# Nanobody swaps against a Streptomyces integrase

Target, integrase from Streptomyces (possibly one domain): MRFHPFPDDLVTAQRSWTATYEELAHPHATSTTLLRRRLLRLSVQLHFHPYWAHPRPAAGRAELRQLVREQRASRGRTA

Starting nanobody, numbered sequentially along the chain: QVQLQESGGGLVQAGGSLRLSCVASGRTFSSLTDVWFRQAPGKERKFVAAILDDETEYAESVKGRFTISRDNAKNTVHLQMNSLKPEDTAVYYCHSIGRDNTDSYWGKGTQVTVSS

Co-folded model of the target and the binder:
């Protein structure tokens, strides 16, 4: 398991954001109102999470996004 | 770099209206989510409203009185504030979140003062 400084709820929120964004980007996506509302709420949750209140957080938003991308790319290998 | 500039604040009597604008300048920046916050003296910054495409969200204290909108052609976000109350007095900040979910920017704030 790789170490990261992010709280679990922040990683979960980023994972959900990424999945929702990708689902909304599909051609002929359905339920787009629900997906957009979810994306809006997750965007607010992610960007105003208490983790970012620290003046110099150990890792930034780009690192969080990259962590989730790596986890998604490897998820089938751990099943 | 991207700079956000709020405008439209000022002094207004209770029951009045103001329209705030937030314009992005500098590099081209494609916003995904725009948010208005406000902060009264000695208080923490509080959520007011957010917009993503045609979906909006409001703090309960402003529902029915405030309307957030976005003009993508002008890269501008607006906050129409009607039926203003003294408790709406605050510095209002815009915050824009980019489509990559990593770039985000705060404006410098605009003062809104509602007198009774």
């Amino acid at each position: 398991m790789r170490f990261h400084p992010f709280p679990d709820d922040l990683v979960t929120a980023q994972r959900s954001w990424t999945a929702t964004y990708e689902e909304l980007a599909h051609p002929h996506a359905t339920s787009t109102t629900l997906l957009r509302r979810r994306l809006l709420r997750l965007s607010v949750q992610l960007h105003f999470h208490p983790y970012w209140a620290h003046p110099r957080p150990a890792a930034g938003r780009a690192e969080l996004r990259q962590l989730v991308r790596e986890q998604r790319a490897s998820r089938g290998r751990t099943a | 770099q991207v700079q956000l500039q709020e405008s439209g604040g000022g002094l207004v009597q209770a029951g009045g209206s103001l329209r705030l604008s937030c314009v992005a300048s500098g590099r081209t920046f494609s916003s995904l989510t725009d948010v208005w916050f406000r902060q009264a003296p000695g208080k923490e910054r509080k959520f007011v409203a957010a917009i993503l495409d045609d979906e909006t969200e409001y703090a309960e204290s402003v529902k029915g009185r405030f309307t957030i909108s976005r003009d993508n052609a002008k890269n501008t976000v607006h906050l129409q504030m009607n039926s203003l109350k003294p408790e709406d007095t605050a510095v209002y900040y815009c915050h824009s979140i980019g489509r990559d979910n990593t770039d985000s920017y705060w404006g410098k704030g605009t003062q809104v003062t509602v007198s009774s």

All structures and binding effects here are computed predictions, not measurements.

## Design 1: L52D, R99I, S104Y

The binder's L52, in CDR2, rests against target R36, L39 and L40. In CDR3, R99 grazes target W17 and Y21, and S104 grazes target H47. What do L52D, R99I and S104Y do together?

Result: Predicted binding is reduced, and no reliable pose emerges. Placing a charge against two leucines may be costly, though the other swaps could contribute. The starting sequence remains the working design.

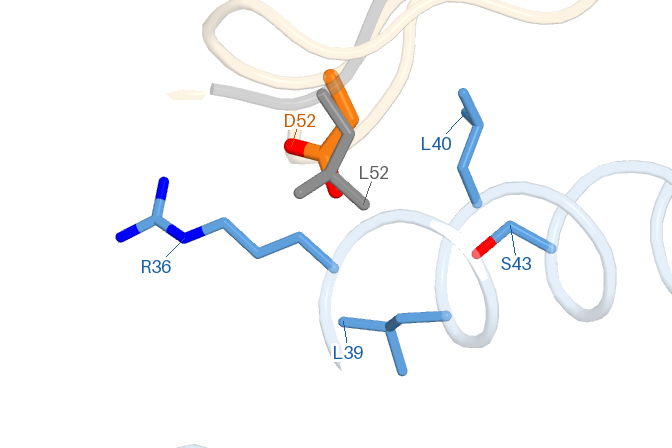
L52D near target R36, L39, L40 and S43, with the old side chain gray, the new one orange and target residues blue. The close-ups each come from a single predicted structure, whose polar contacts are dashed; the description keeps to bonds found in a majority of the models.

## Design 2: L32K, T102G

Binder L32, in CDR1, sits against target W17 and L39, while T102, in CDR3, meets target R61 and R65. How do L32K and T102G fare?

Result: The pair reduces predicted binding and leaves the pose uncertain. Lysine brings charge to a nonpolar patch and glycine removes a side chain, so either could be responsible. Neither is kept.

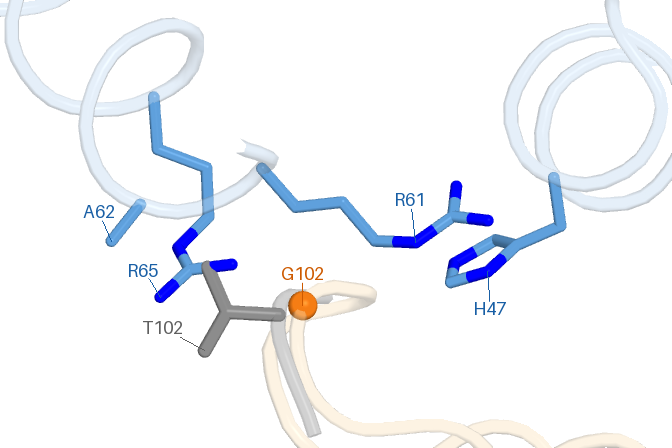
T102G with target H47, R61, A62 and R65.

## Design 3: E55V, N101Q

In CDR2, E55 lies along target R36 and R37, forming a salt bridge with the latter. In CDR3, N101 touches target W17. What follows from E55V and N101Q?

Result: Predicted binding is improved, and this becomes the working design. V55 still contacts both arginines, whose hydrocarbon stems can suit a nonpolar neighbor. Q101 stays on W17 and adds a backbone-mediated hydrogen bond with target R65. Binder A50 now meets target L40, and binder D54 pairs with target R36. The gain cannot be assigned to one swap here.

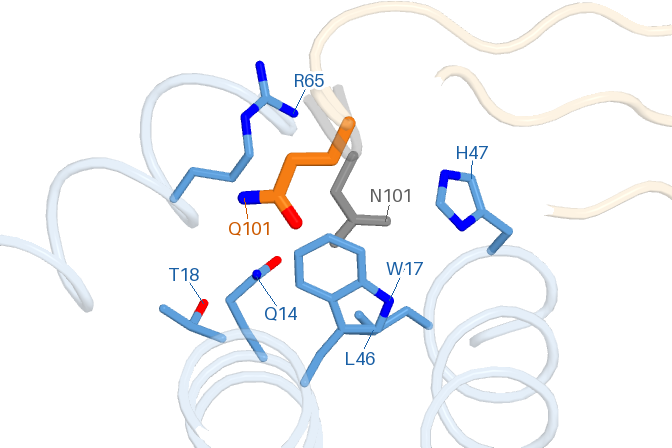
N101Q among target Q14, W17, T18, L46, H47 and R65.

## Design 4: L52N, S104G

L52 covers target R36, L39 and L40, and S104 only brushes target H47. What happens with L52N and S104G?

Result: Predicted binding is sharply reduced, so both are dropped. N52 only skims R36 and L40, while G104 stays marginal at H47. Binder L32 loses target W17, and E57 shifts its packing from target R41 to R37. Lost nonpolar contact at 52 is a likely cause, though glycine may also loosen CDR3.

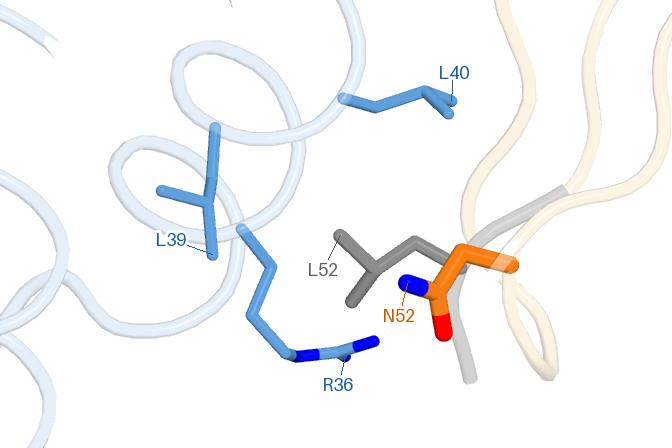
L52N beside target R36, L39 and L40.

## Design 5: D53L, E57D, S104K

In CDR2, D53 leans on target R36 and forms a salt bridge with it. E57 bridges to target R37 and R41 and lies against L40 and R41. S104 just reaches target H47. How do D53L, E57D and S104K compare?

Result: Predicted binding is essentially unchanged, and the working design stands. L53 still rests on R36, the shorter D57 keeps only the R41 salt bridge, and K104 finds no lasting partner. Binder L32 slips off target W17. The lost interactions may be dispensable, or the swaps may offset one another.

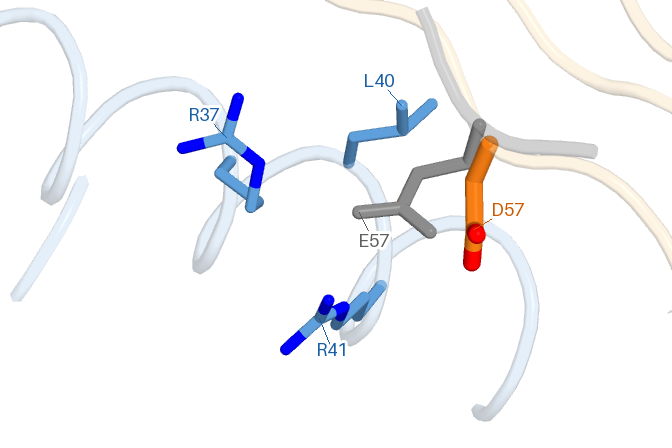
E57D with target R37, L40 and R41.

## Design 6: T33V

The binder's T33, in CDR1, sits against target S43. What does T33V, which exchanges a hydroxyl for a methyl, do?

Result: This swap improves predicted binding and joins the working design. V33 keeps S43 and also reaches target L40. Valine has nearly the shape of threonine, so the gain probably comes from a better nonpolar match with that leucine.

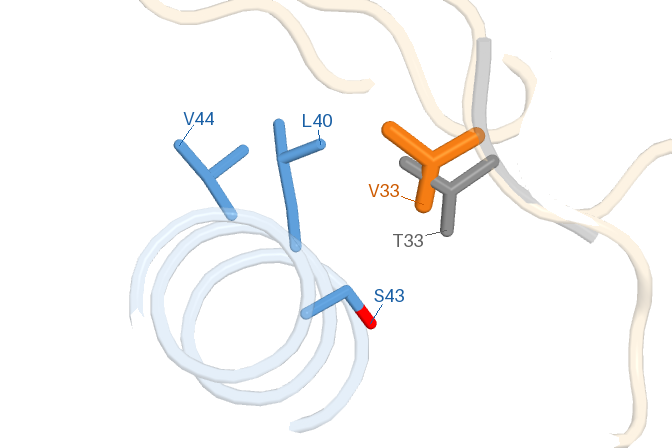
T33V near target L40, S43 and V44.

## Design 7: A50K, T102V, D103E

A50, in CDR2, touches target L40. In CDR3, T102 by now only grazes target R65, and D103 has no consistent partner. What comes of A50K, T102V and D103E?

Result: Predicted binding is improved, and all three are carried forward. K50 spans target L40 and V44, V102 settles against target R61 and A62, and E103 remains unengaged. Binder F47 gives up V44, and binder E57 gives up L40. Lysine's long hydrocarbon stem and valine's methyl groups plausibly supply useful packing, but their shares are not separated.

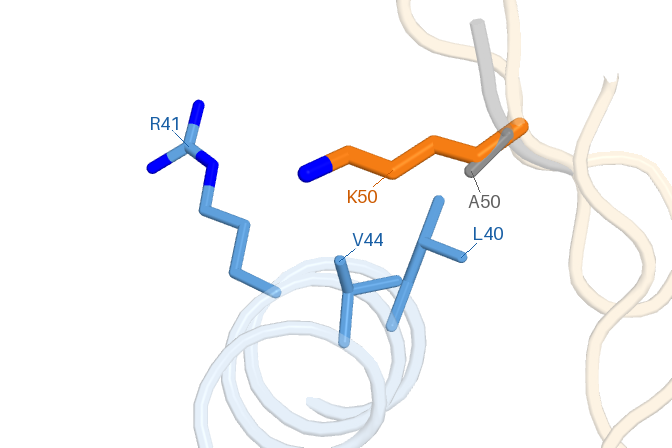
A50K beside target L40, R41 and V44.

## Design 8: V55E

V55 rests on target R36 and R37. What happens when V55E restores the original glutamate?

Result: Predicted binding is greatly reduced, and valine stays. E55 touches both arginines and forms salt bridges with them, while binder T56 loses its backbone hydrogen bond with R37. That bond coexisted with E55 in the starting design, so the contacts do not fully explain the drop. Pairing charges may fail to repay the cost of shedding their water.

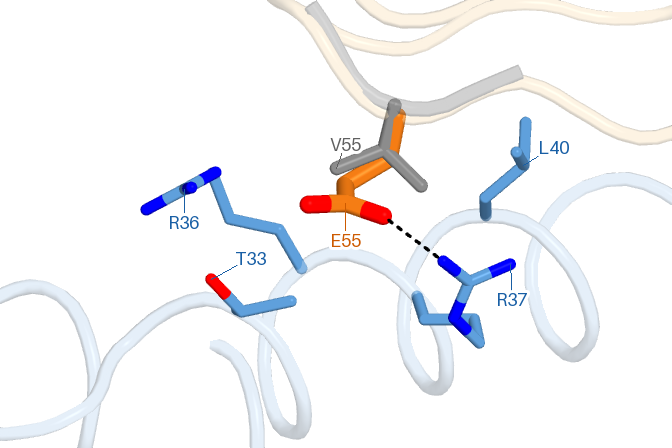
V55E with target T33, R36, R37 and L40.

## Design 9: V55H, D100S

V55 contacts target R36 and R37, and D100, in CDR3, has a backbone hydrogen bond with target R65. How do V55H and D100S fare?

Result: The pair strongly reduces predicted binding and is set aside. S100 retains the R65 bond, but H55 lies on target T33 and R36, away from R37. Binder D53 loses its packing on R36, D54 its salt bridge, and T56 its bond with R37. These losses cluster around 55, suggesting that the ring unsettles CDR2.

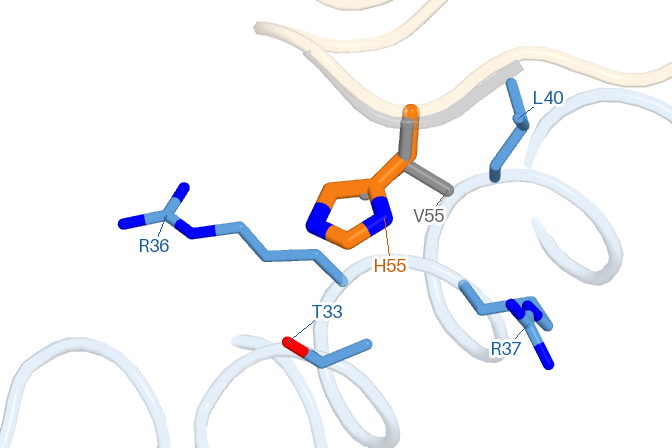
V55H near target T33, R36, R37 and L40.

## Design 10: T56V

T56, in CDR2, hydrogen bonds through the backbone with target R37. What is the effect of T56V?

Result: Predicted binding stays about level, so threonine is retained. V56 makes the same bond, and binder E57 gains packing on R37. A backbone interaction probably has little need of the side chain's hydroxyl.

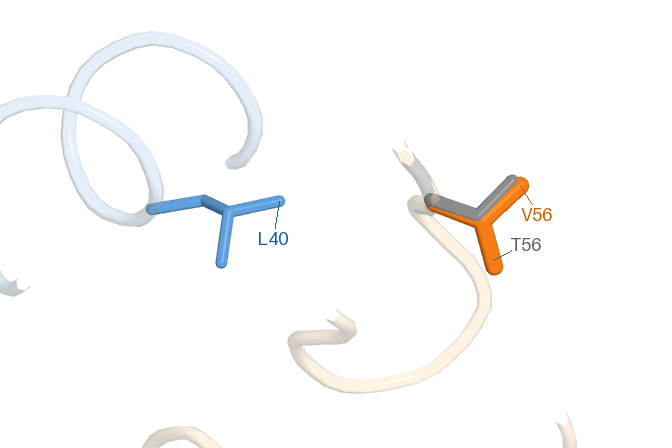
T56V with target L40.

## Design 11: I97Q, V102D

In CDR3, I97 sits against target H47, and V102 against target R61 and A62. What do I97Q and V102D do?

Result: Predicted binding is heavily reduced, with no dependable pose, and neither swap is kept. Both replace nonpolar contacts with polar groups, which may explain the loss despite the arginines near 102.

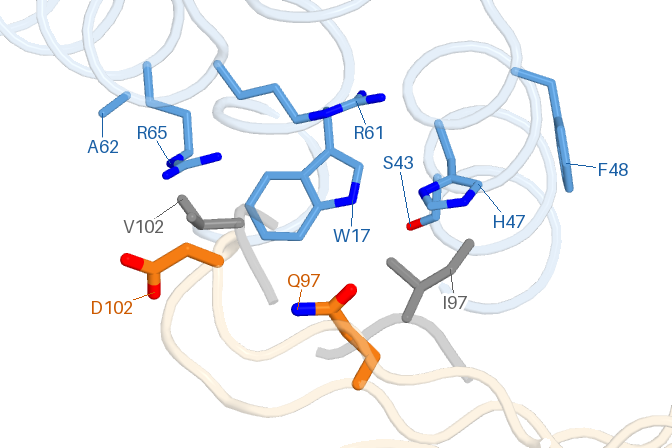
V102D and I97Q among target W17, S43, H47, F48, R61, A62 and R65.

## Design 12: V55E, D100Y, V102L

V55 lies on target R36 and R37, D100 has its backbone bond with target R65, and V102 meets target R61 and A62. What follows from V55E, D100Y and V102L?

Result: The trio sharply reduces predicted binding, leaves the pose unresolved and is discarded. V55E was very costly alone, so little can be inferred about the larger side chains at 100 and 102.

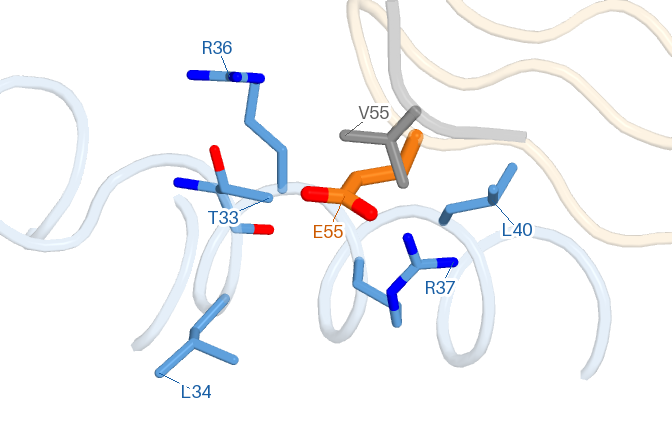
V55E, laid onto the earlier design's pose, with target T33, L34, R36, R37 and L40.

## Design 13: V102A

V102 nestles against target R61 and A62. What does trimming it with V102A do?

Result: Predicted binding is reduced, so valine remains. A102 only brushes target R65, and binder D100 loses its backbone bond with that arginine. Valine's branched side chain probably both fills this spot and steadies the loop.

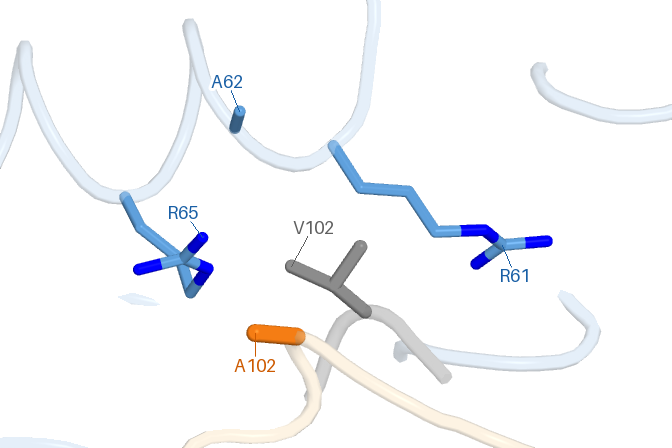
V102A beside target R61, A62 and R65.

## Design 14: D53N

D53 both leans on target R36 and pairs with its charge. How does the neutral counterpart, D53N, fare?

Result: The swap reduces predicted binding and is not adopted. N53 hardly reaches R36, and binder L32 loses target L39. Leucine, also uncharged, kept its R36 contact and was tolerated alongside other swaps in Design 5. Staying against the arginine may therefore matter more than charge itself.

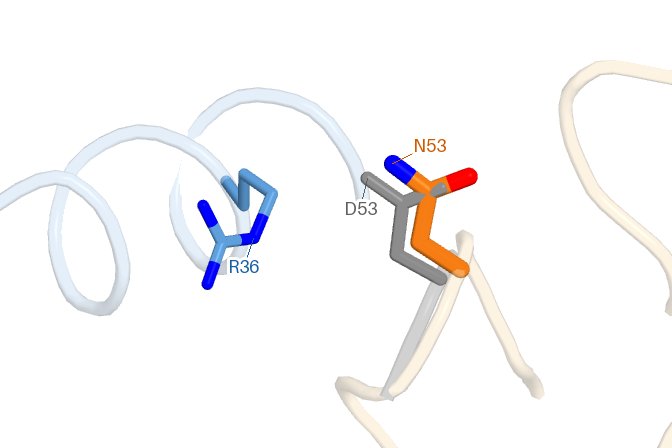
D53N with target R36.

## Design 15: D54N

D54, in CDR2, also forms a salt bridge with target R36. What does D54N do?

Result: Predicted binding is effectively unchanged, and the working design keeps aspartate. N54 merely grazes R36. The lost bridge seems to contribute little, perhaps because D53 already pairs with that arginine.

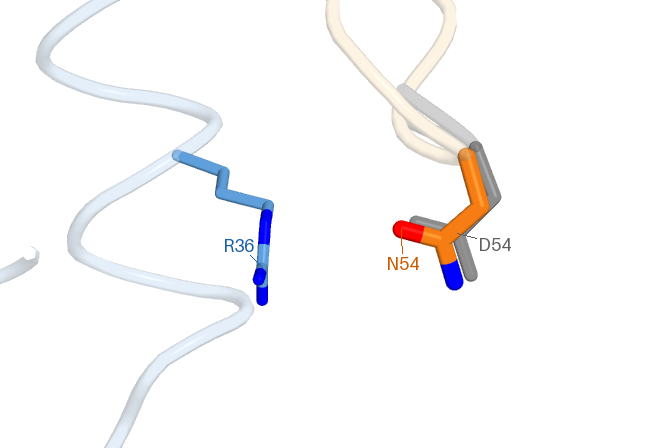
D54N with target R36.

## Design 16: V35L, L52K, I97L

V35, in CDR1, now only skims target V44. L52 covers target R36, L39 and L40, and I97 touches target H47. What comes of V35L, L52K and I97L?

Result: Predicted binding is greatly reduced, no credible pose is found, and the swaps are dropped. Lysine at 52 would put positive charge beside R36 and two leucines. That is a plausible cause, but the altered shapes at 35 and 97 could also matter.

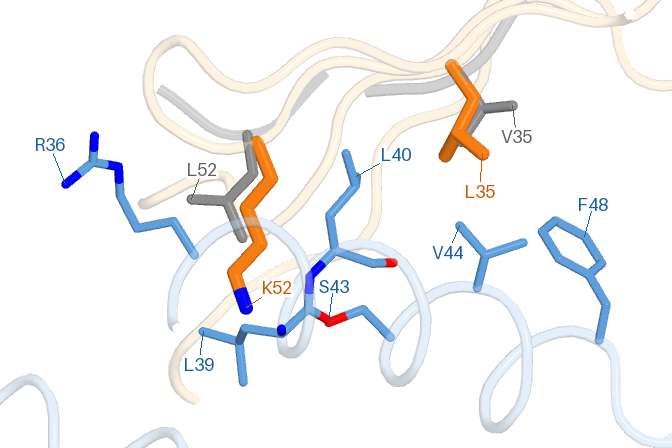
L52K and V35L, laid onto the earlier design's pose, with target R36, L39, L40, S43, V44 and F48.

## Design 17: S104V

In the current working design, S104 sits against target H47 and hydrogen bonds with it. What is the effect of S104V?

Result: Predicted binding is strongly reduced, so serine stays. V104 still touches H47 but loses the hydrogen bond, and binder V102 comes off target R61. The hydroxyl may help position CDR3, or valine's branching may disturb it. Lysine was tolerated in Design 5, when serine's contact was marginal, so this preference may depend on the surrounding loop.

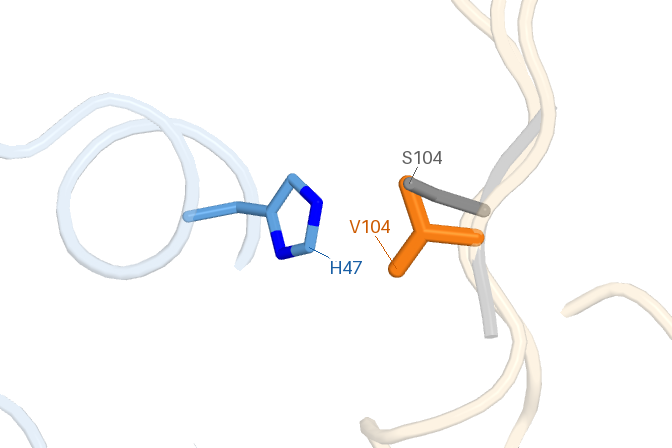
S104V with target H47.

## Design 18: L52V, R99Q

L52 lies across target R36, L39 and L40, while R99 lightly touches target W17 and Y21. How do L52V and R99Q fare?

Result: The pair heavily reduces predicted binding, gives no trustworthy pose and is not kept. Valine is nonpolar but may be too short to replace leucine here. R99 could also matter more than its faint contacts suggest.

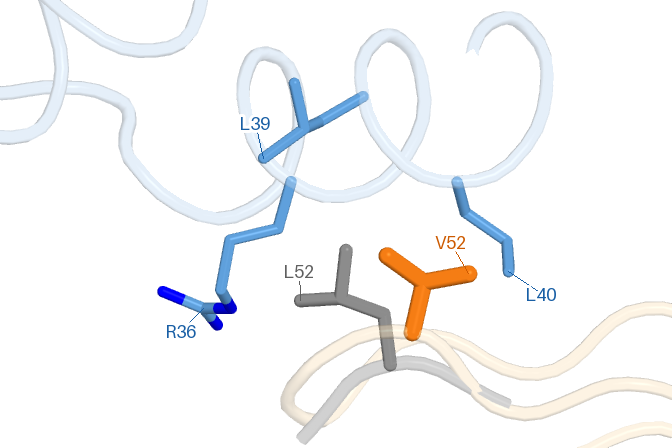
L52V, laid onto the earlier design's pose, with target R36, L39 and L40.

## The final design

Design 7 is the best overall, carrying T33V, A50K, E55V, N101Q, T102V and D103E. Its predicted binding is greatly improved over the start, and its interface is modelled with confidence.

Final sequence: QVQLQESGGGLVQAGGSLRLSCVASGRTFSSLVDVWFRQAPGKERKFVAKILDDVTEYAESVKGRFTISRDNAKNTVHLQMNSLKPEDTAVYYCHSIGRDQVESYWGKGTQVTVSS

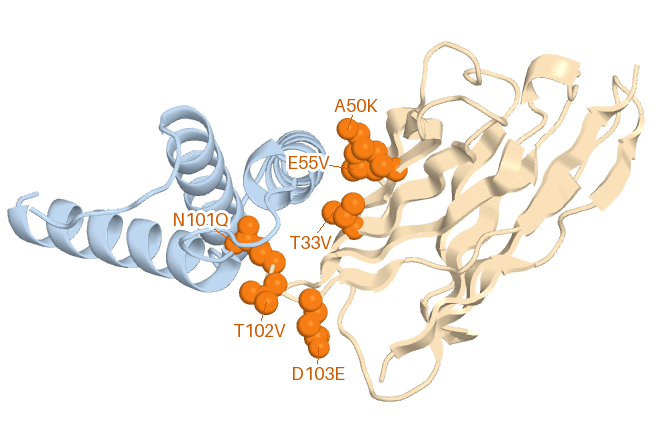
The whole final complex, with the target pale blue, the binder pale orange and side chains that differ from the start as orange spheres.

## What this target wants from a binder

The predictions favor nonpolar contact along the target helix running from R36 to F48. Binder L32, V33, the stem of K50 and L52 cover target L39, L40, S43 and V44, with L32 also reaching W17. Every replacement of L52 accompanied reduced predicted binding, although none was tested alone. Further along, binder F37, H95 and W106 meet target F48, and H95 and I97 meet H47.

At target R36 and R37, the predictions favor close fit over extra charge: valine at binder position 55, and a residue at 53, such as aspartate, that stays against R36. E57 supplies salt bridges to target R37 and R41, while the charge at 54 and the hydroxyl at 56 appear optional.

In CDR3, they favor valine at 102 against target R61 and A62, and serine at 104 to hydrogen bond with target H47. D100 has a backbone bond with target R65, and Q101 ends up on target W17 with a hydrogen bond to Q14.

The swaps to avoid, on these predictions, are glutamate at 55, asparagine at 53, alanine at 102 and valine at 104. Polar or charged replacements at 32, 52 and 97 also look risky, though that evidence comes only from combined swaps.